Designing a minibinder against a Paenibacillus Knr4/Smi1-like protein

A tryptophan sat on a helix of the target, with a phenylalanine, two histidines and several acidic side chains around it. This was the site that a 91-residue helical minibinder faced on a Knr4/Smi1-like domain-containing protein from Paenibacillus. All the structures and binding outcomes here came from computation, and none from experiment.

Target sequence: MIKKISWIKAQLEPYFSRAVDMAFMHVQEKVPQEMRDGEVDEEGWVKWKPLDSTIGEDEIRAVESQYSIEFPPLFKAFLMSYHYVSLQFDNVEVDGEYIGDCQFIEMPSLSSEERLQSLEFLISAWEPLLSAGYVPFAECEDSQGPVCFDTMRRQENGDCPVVWFLHDHLHELGEEASRNRDHLLPYVRPLFGSFEEMMTVLCSQEAVAEDTEA

Starting binder: MSREARKIIRRYIRKYGVDVSETGELTLEQIEQLIEKLIELLEEVIKYFKKFKKDPGNPSKYYVFIRKVKSFKELFNFINYAIKIYKKENQ

Backbone model:
Amino acid sequence: MIKKISWIKAQLEPYFSRAVDMAFMHVQEKVPQEMRDGEVDEEGWVKWKPLDSTIGEDEIRAVESQYSIEFPPLFKAFLMSYHYVSLQFDNVEVDGEYIGDCQFIEMPSLSSEERLQSLEFLISAWEPLLSAGYVPFAECEDSQGPVCFDTMRRQENGDCPVVWFLHDHLHELGEEASRNRDHLLPYVRPLFGSFEEMMTVLCSQEAVAEDTEA
Amino acid sequence: MSREARKIIRRYIRKYGVDVSETGELTLEQIEQLIEKLIELLEEVIKYFKKFKKDPGNPSKYYVFIRKVKSFKELFNFINYAIKIYKKENQ
Repeated sequence: MIKKISWIKAQLEPYFSRAVDMAFMHVQEKVPQEMRDGEVDEEGWVKWKPLDSTIGEDEIRAVESQYSIEFPPLFKAFLMSYHYVSLQFDNVEVDGEYIGDCQFIEMPSLSSEERLQSLEFLISAWEPLLSAGYVPFAECEDSQGPVCFDTMRRQENGDCPVVWFLHDHLHELGEEASRNRDHLLPYVRPLFGSFEEMMTVLCSQEAVAEDTEA
Repeated sequence: MSREARKIIRRYIRKYGVDVSETGELTLEQIEQLIEKLIELLEEVIKYFKKFKKDPGNPSKYYVFIRKVKSFKELFNFINYAIKIYKKENQ
């Protein structure tokens, strides 16, 4: 686990090392005092900084028990890496199209005050998907739908393929049909072969893009 | 404009599908396009509020509505930041 946490922190470091960033501002009520970086501005917004995570394995296991799920080990390491107020990845383009037709992937907030609450909110909102083996952990751009682990295709190392669904398709299908894996198959939008691949691809793109701007 | 600020603005400009300027400088045309995008997000907020209102016990419909409101607020904040940067760069 310690090696996985260190690997995750190294992937995230380019996002959190920037000196000034609009992505690092939020309304003051969403930024815990210990995460604030500077003064609240005249619009009521304040910069925030990431902190080392204080989320432990017991807290993660409590969520897993509540929903009868098992997160990939590397995703648990992600939860134990940093507290952040918001985190969004730009997806990769291949031949002019975004992988999985998804431009941005937004992770649930892990602020020092909210902890796992935003992740729990996401999972509970899409609870029917759990019966089909899909575990929500992120969202595709502007809340177009849940990004999920496919836990029925879990690998020997415990990692899972990453897919997503358009929420309009899920709402048209309905809750009962959304519990059925076979009914979901036409709507599955593949993204990555694993969480490790997702982190590698999304974080490497950010580092390269910053180095080529001048 | 600092190198870091320029990277951040470019990232958000791309996020919202706004045209990249020829100079890489923030323009009033880009700010106008962001405001037009804010109108689209408000239309989304209304659309998903209506879906939630018709089925208020549905957790995913409530969730989607709340997330659309968050997206609208975040873009509004970015527009304010962009205006401040534009004013700073152009006196």

The binder's third helix lay against that tryptophan, the target's W126, while its first helix reached the target's M22 and D90. Each step mutated the incumbent, the best binder so far, and was compared with it.

Step 1. P59Y, in the third helix, sent computed binding far down. Proline had only grazed the target's S124, A125 and E175. Tyrosine packed against the target's F121, S124 and A125, but the binder's neighboring S60 lost its hydrogen bond to the target's H171. The bulky ring may have unseated this part of the helix.

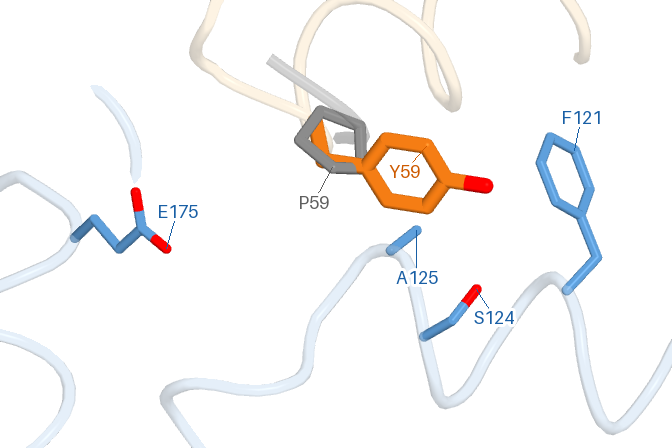
P59Y beside the target's F121, S124, A125 and E175, with the old side chain gray, the new one orange and target residues blue. Dashes in these pictures mark polar contacts in a single prediction; the description keeps to bonds found in a majority of the models.

Step 2. Y81I, farther along that helix, was predicted to bind worse. Isoleucine packed on the target's M22, which tyrosine had merely brushed, but the binder's K7 and I8 each lost a contact. The local hydrophobic gain apparently came at the first helix's expense.

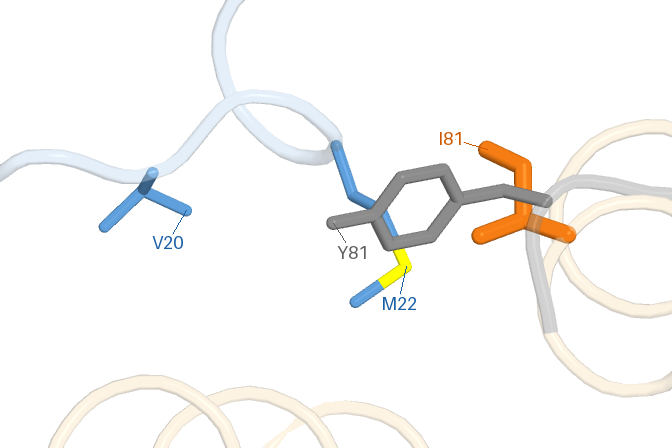
Y81I with the target's V20 and M22.

Step 3. Y12N, in the first helix, left computed binding about level, and the incumbent stayed. Tyrosine had skimmed the target's M22 and A23, and asparagine made no steady contact, so the ring seemed to contribute little.

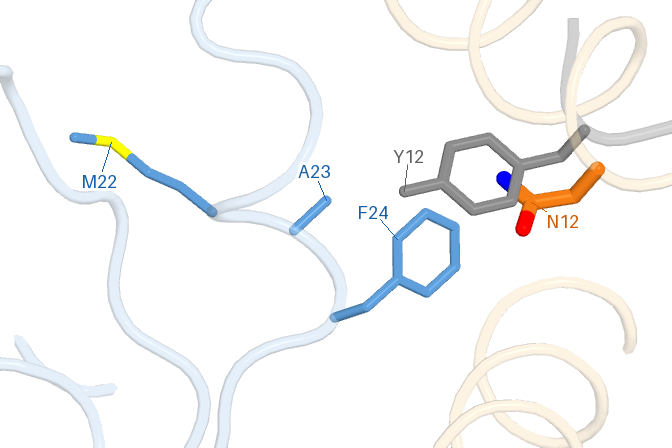
Y12N near the target's M22, A23 and F24.

Step 4. With S60Q in the third helix, the design scored far below the incumbent. Serine had nestled against the target's W126 and H171, hydrogen-bonding to the histidine. Glutamine kept only the tryptophan contact, and the binder's K61 also lost hold of H171. The space probably suited a short polar side chain.

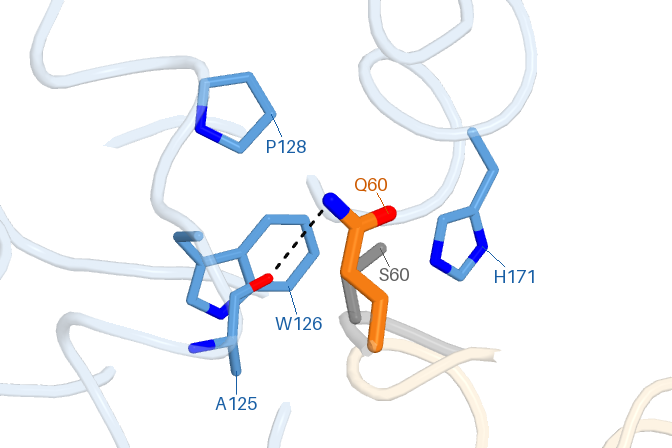
S60Q among the target's A125, W126 and H171.

Step 5. V64Y, one turn along, was expected to be a weaker binder. Valine had packed on the target's W126 and H167. Tyrosine kept both, reached the target's S143 and E139, and hydrogen-bonded to W126 and E139. However, the binder's R67 lost its salt bridge to E139, and its Y48 lost a hydrogen bond to the target's D168. The larger side chain seemed to displace better interactions than it made.

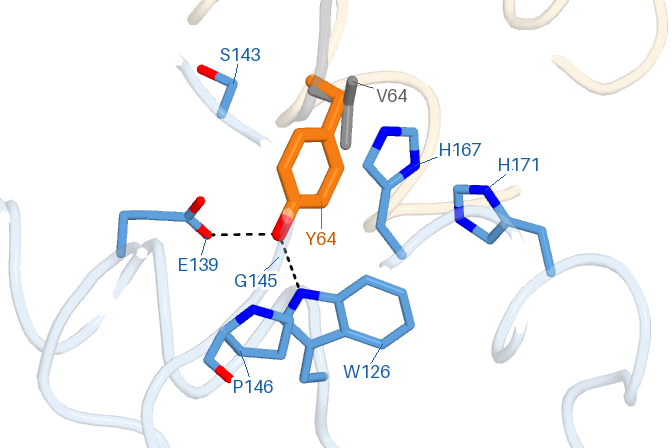
V64Y with the target's W126, E139, S143 and H167.

Step 6. Computed binding dropped steeply with Y63R, also in the third helix. Tyrosine had rested its ring on the target's F121, L122 and A125 and hydrogen-bonded to its E139. With arginine, the binder could not be placed reliably. A flexible, charged chain was presumably a poor substitute on that hydrophobic patch, even with an acid nearby.

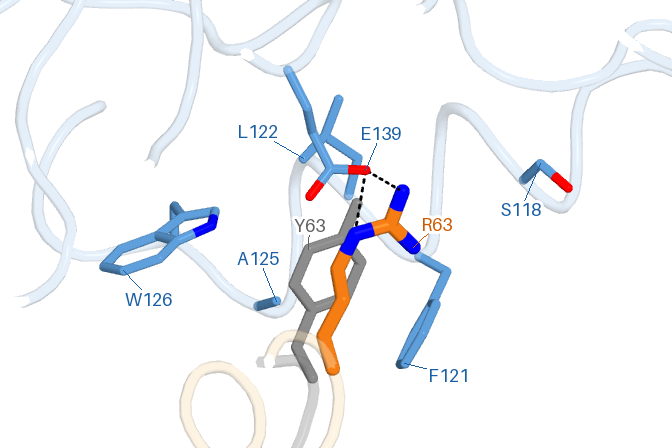
Y63R at the target's F121, L122, A125 and E139.

Step 7. S71R, midway along the third helix, was predicted to bind better and became the incumbent. Serine had lightly touched the target's D142, and arginine lightly touched both E141 and D142. A positive charge plausibly suited this acidic spot, though such faint contacts did not fully explain the gain. The binder's V64 also picked up packing on the target's H171.

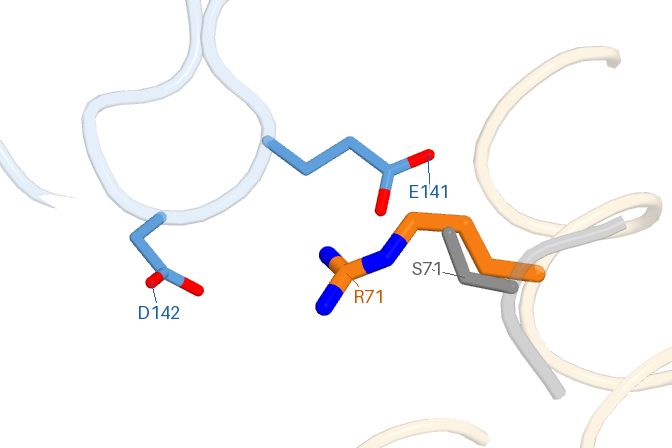
S71R beside the target's E141 and D142.

Step 8. A5S and K15L in the first helix, with V64L in the third, scored below the incumbent. Position 5 stayed clear of the target, and position 15 only grazed the target's Q88 either way. Leucine at 64 kept the target's W126 and H167 but traded H171 for S143, and the binder's Y48 again lost the target's D168. This echoed V64Y and suggested crowding, although no mutation was tested alone.

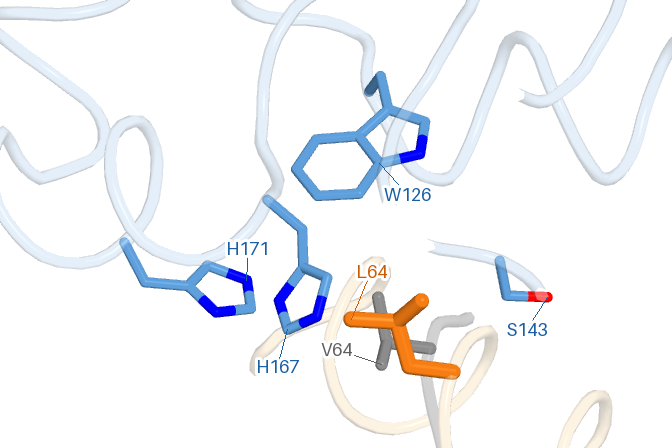
V64L with the target's W126, S143, H167 and H171.

Step 9. Y48E in the second helix, with R71S and F76K in the third, made little difference to computed binding and was not kept. At 48, tyrosine's packing and hydrogen bond to the target's D168 gave way to a hydrogen bond with the target's H167, leaving glutamate near D168's like charge. The restored serine at 71 hydrogen-bonded to the target's D142, and position 76 made no steady contact. Gains and losses may have cancelled.

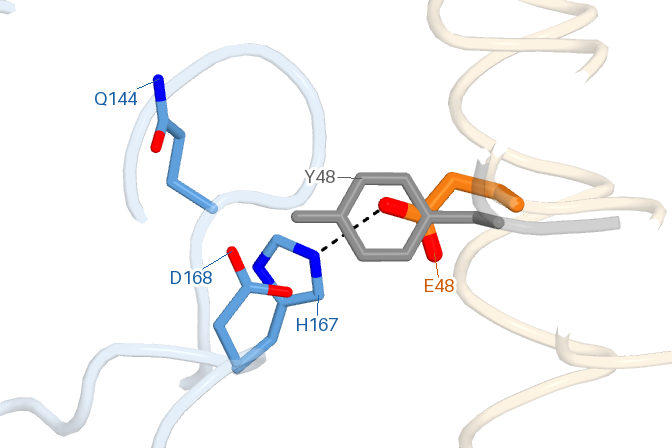
Y48E near the target's Q144, H167 and D168.

Step 10. Computed binding went up with K7L in the first helix plus P59D and F78I in the third, and all three were carried forward. Leucine kept lysine's packing on the target's D21 and M22 and added A23. Aspartate at 59 touched the target as lightly as proline had. Isoleucine at 78 settled on the target's W45, which phenylalanine had only brushed. The binder's E4 also gained packing on the target's M25 and K47, and its Y81 a hydrogen bond to the target's D41. A snugger fit was plausible, but no single mutation could take the credit.

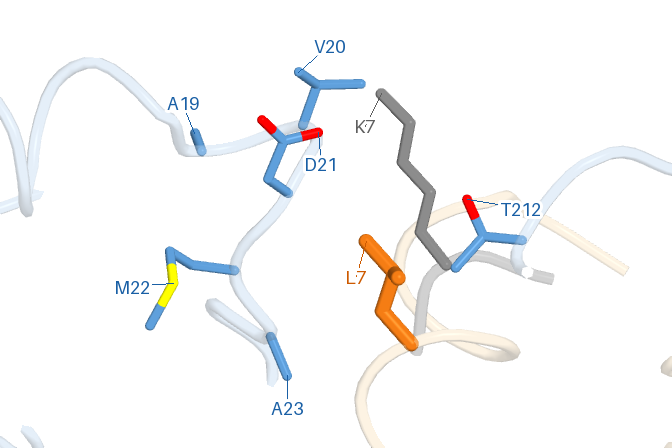
K7L against the target's D21, M22 and A23.

Step 11. Y12K, in the first helix, was predicted to bind worse. Tyrosine had made no steady contact in this incumbent, whereas lysine packed on the target's W45. The binder's I78 lost that same tryptophan, and its E4 and L7 each lost a contact. Since asparagine had been tolerated here, lysine's intrusion seemed a likelier cause than the missing ring.

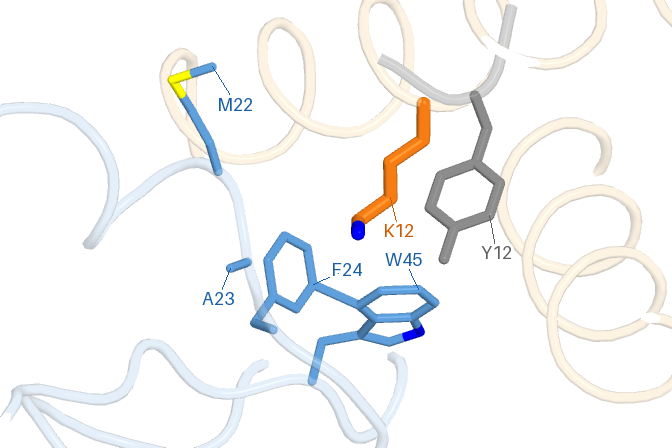
Y12K with the target's M22, A23 and W45.

Step 12. Y12K, combined with D19K in a loop and K61Y in the third helix, was expected to be a much weaker binder. This time the lysine at 12 packed on the target's M25 and hydrogen-bonded to its backbone. Position 19 stayed clear, and tyrosine at 61 packed on the target's H171 as lysine had. The binder shifted, and its E4 lost the target's M25 and K47. Y12K probably contributed, but the steeper fall could not be assigned to one mutation.

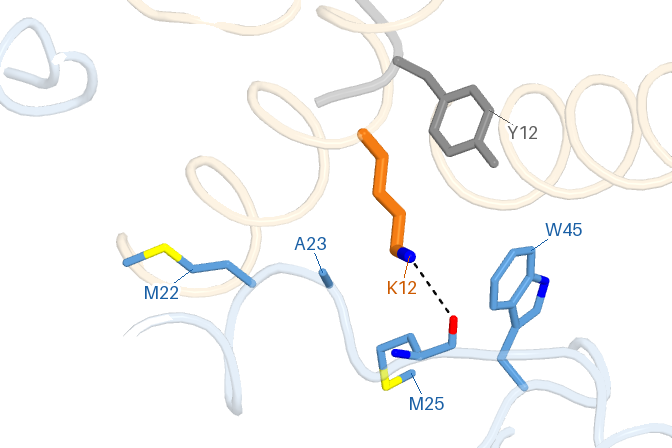
Y12K near the target's M22, A23, M25 and W45.

Step 13. R3H and K15T in the first helix, with K70A in the third, lowered computed binding. Histidine gave up arginine's salt bridge to the target's D21. Threonine swapped lysine's bridges to the target's D101 and D142 for a hydrogen bond to Q88 and packing on F104. Alanine lost a faint touch on the target's E106. Removing three positive charges from an acidic interface may have been the shared cost, despite new salt bridges elsewhere.

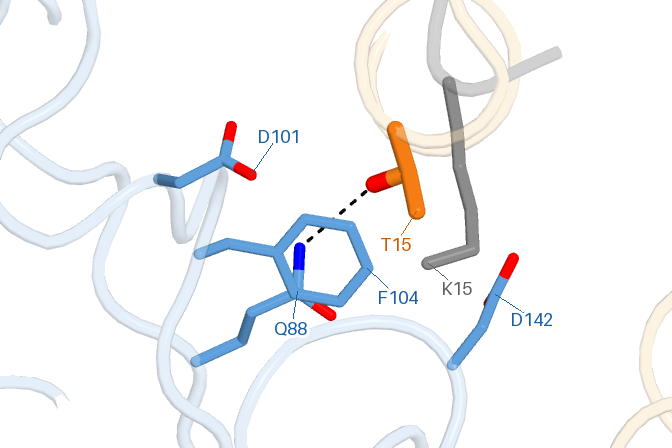
K15T with the target's Q88, D101, F104 and D142.

Step 14. I9R, in the first helix, scored below the incumbent. Neither side chain made steady contact with the target, yet the binder moved and its E4 lost the target's M25 and K47. The effect was presumably indirect, perhaps through the binder's own packing.

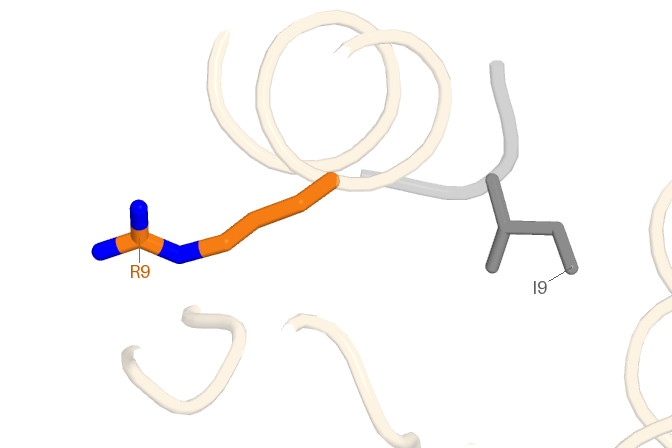
I9R, with the old binder laid onto the new pose and no target residue close enough to draw.

Step 15. D19K alone left computed binding essentially unchanged and was not adopted. This loop position had no steady target contact with either charge, which probably explained its indifference.

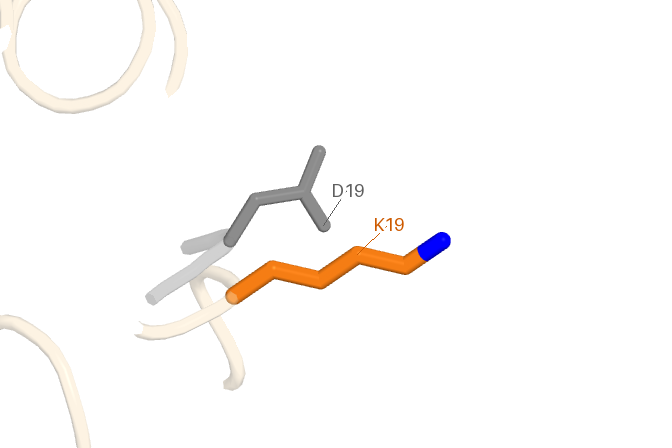
D19K, with no target residue near enough to show.

Step 16. The third-helix mutation R67D was predicted to bind worse. Arginine had formed salt bridges with the target's E106 and E139. Aspartate hydrogen-bonded to the target's S143 but lost both bridges and set a negative charge beside E139, a likely source of repulsion.

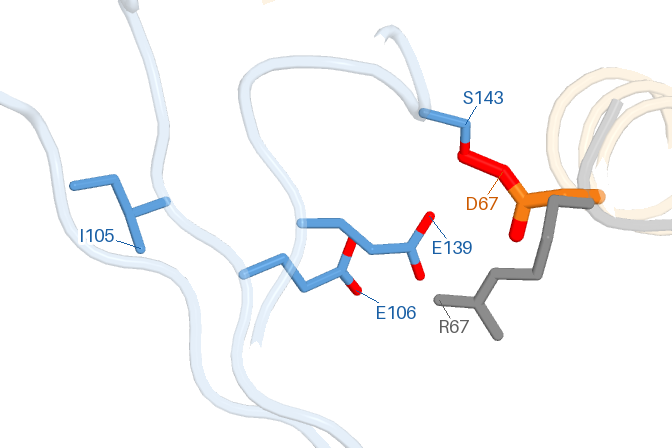
R67D among the target's E106, E139 and S143.

Step 17. R14M, in the first helix, scored about even with the incumbent, which stayed. Methionine made no steady contact where arginine had a salt bridge to the target's D90. That bridge appeared dispensable, perhaps because the binder's R11 also paired with D90.

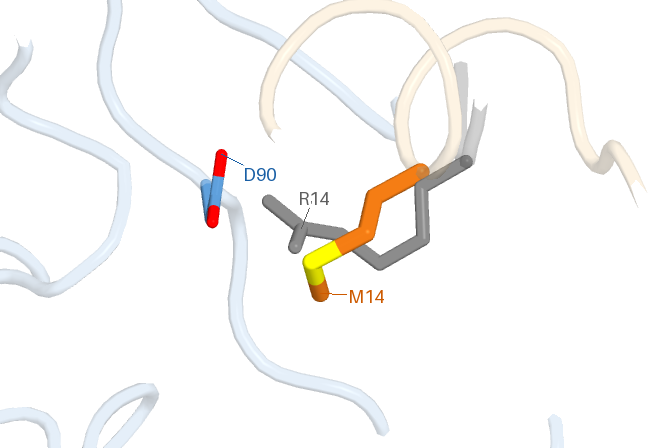
R14M beside the target's D90.

Step 18. Computed binding held roughly steady with L7A in the first helix, and the incumbent remained. Alanine kept contact with the target's A23 but lost D21 and M22. Leucine's extra packing therefore seemed to have had little to do with the gain in step 10.

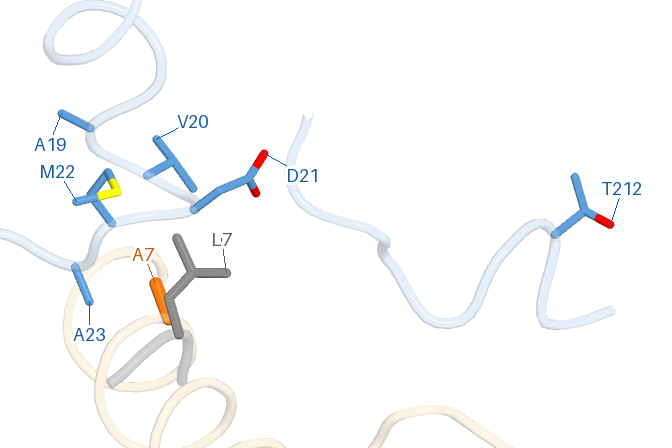
L7A with the target's D21, M22 and A23.

The best design was the one from step 10, carrying K7L, P59D, S71R and F78I. It was predicted to bind better than the starting design, with a confidently modelled interface.

Final binder: MSREARLIIRRYIRKYGVDVSETGELTLEQIEQLIEKLIELLEEVIKYFKKFKKDPGNDSKYYVFIRKVKRFKELFNIINYAIKIYKKENQ

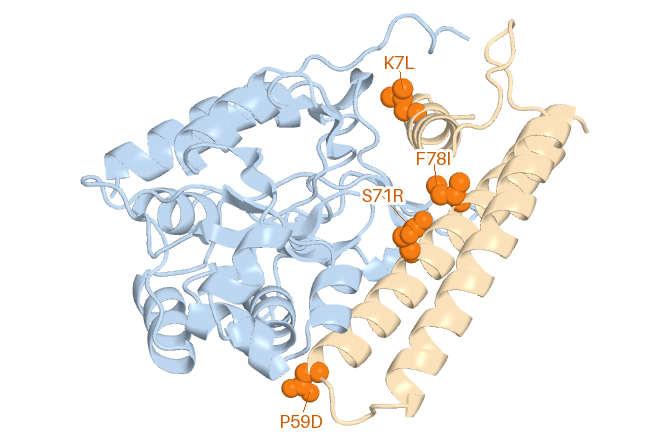
The final complex, with the target pale blue, the binder pale orange and side chains that differ from the start as orange spheres.

The predictions favored an interface carried by the binder's third helix. They called for tyrosine at 63 against the target's F121, L122, A125 and E139, a small hydrogen-bonding serine at 60 by its W126 and H171, and a compact valine at 64. Arginines at 67 and 71 suited the target's acidic E106, E139 and D142. Farther out, the models preferred tyrosine to isoleucine at 81. With less certainty, they favored isoleucine at 78 on the target's W45 and positive side chains at 3 and 15, while positions 7, 14 and 19 tolerated change.

The predictions argued against extra bulk at 59, 60 and 64, arginine at 9 or 63, lysine at 12, and an acid at 67. New contacts tended to lower computed binding when they cost a neighboring residue its hold on the target.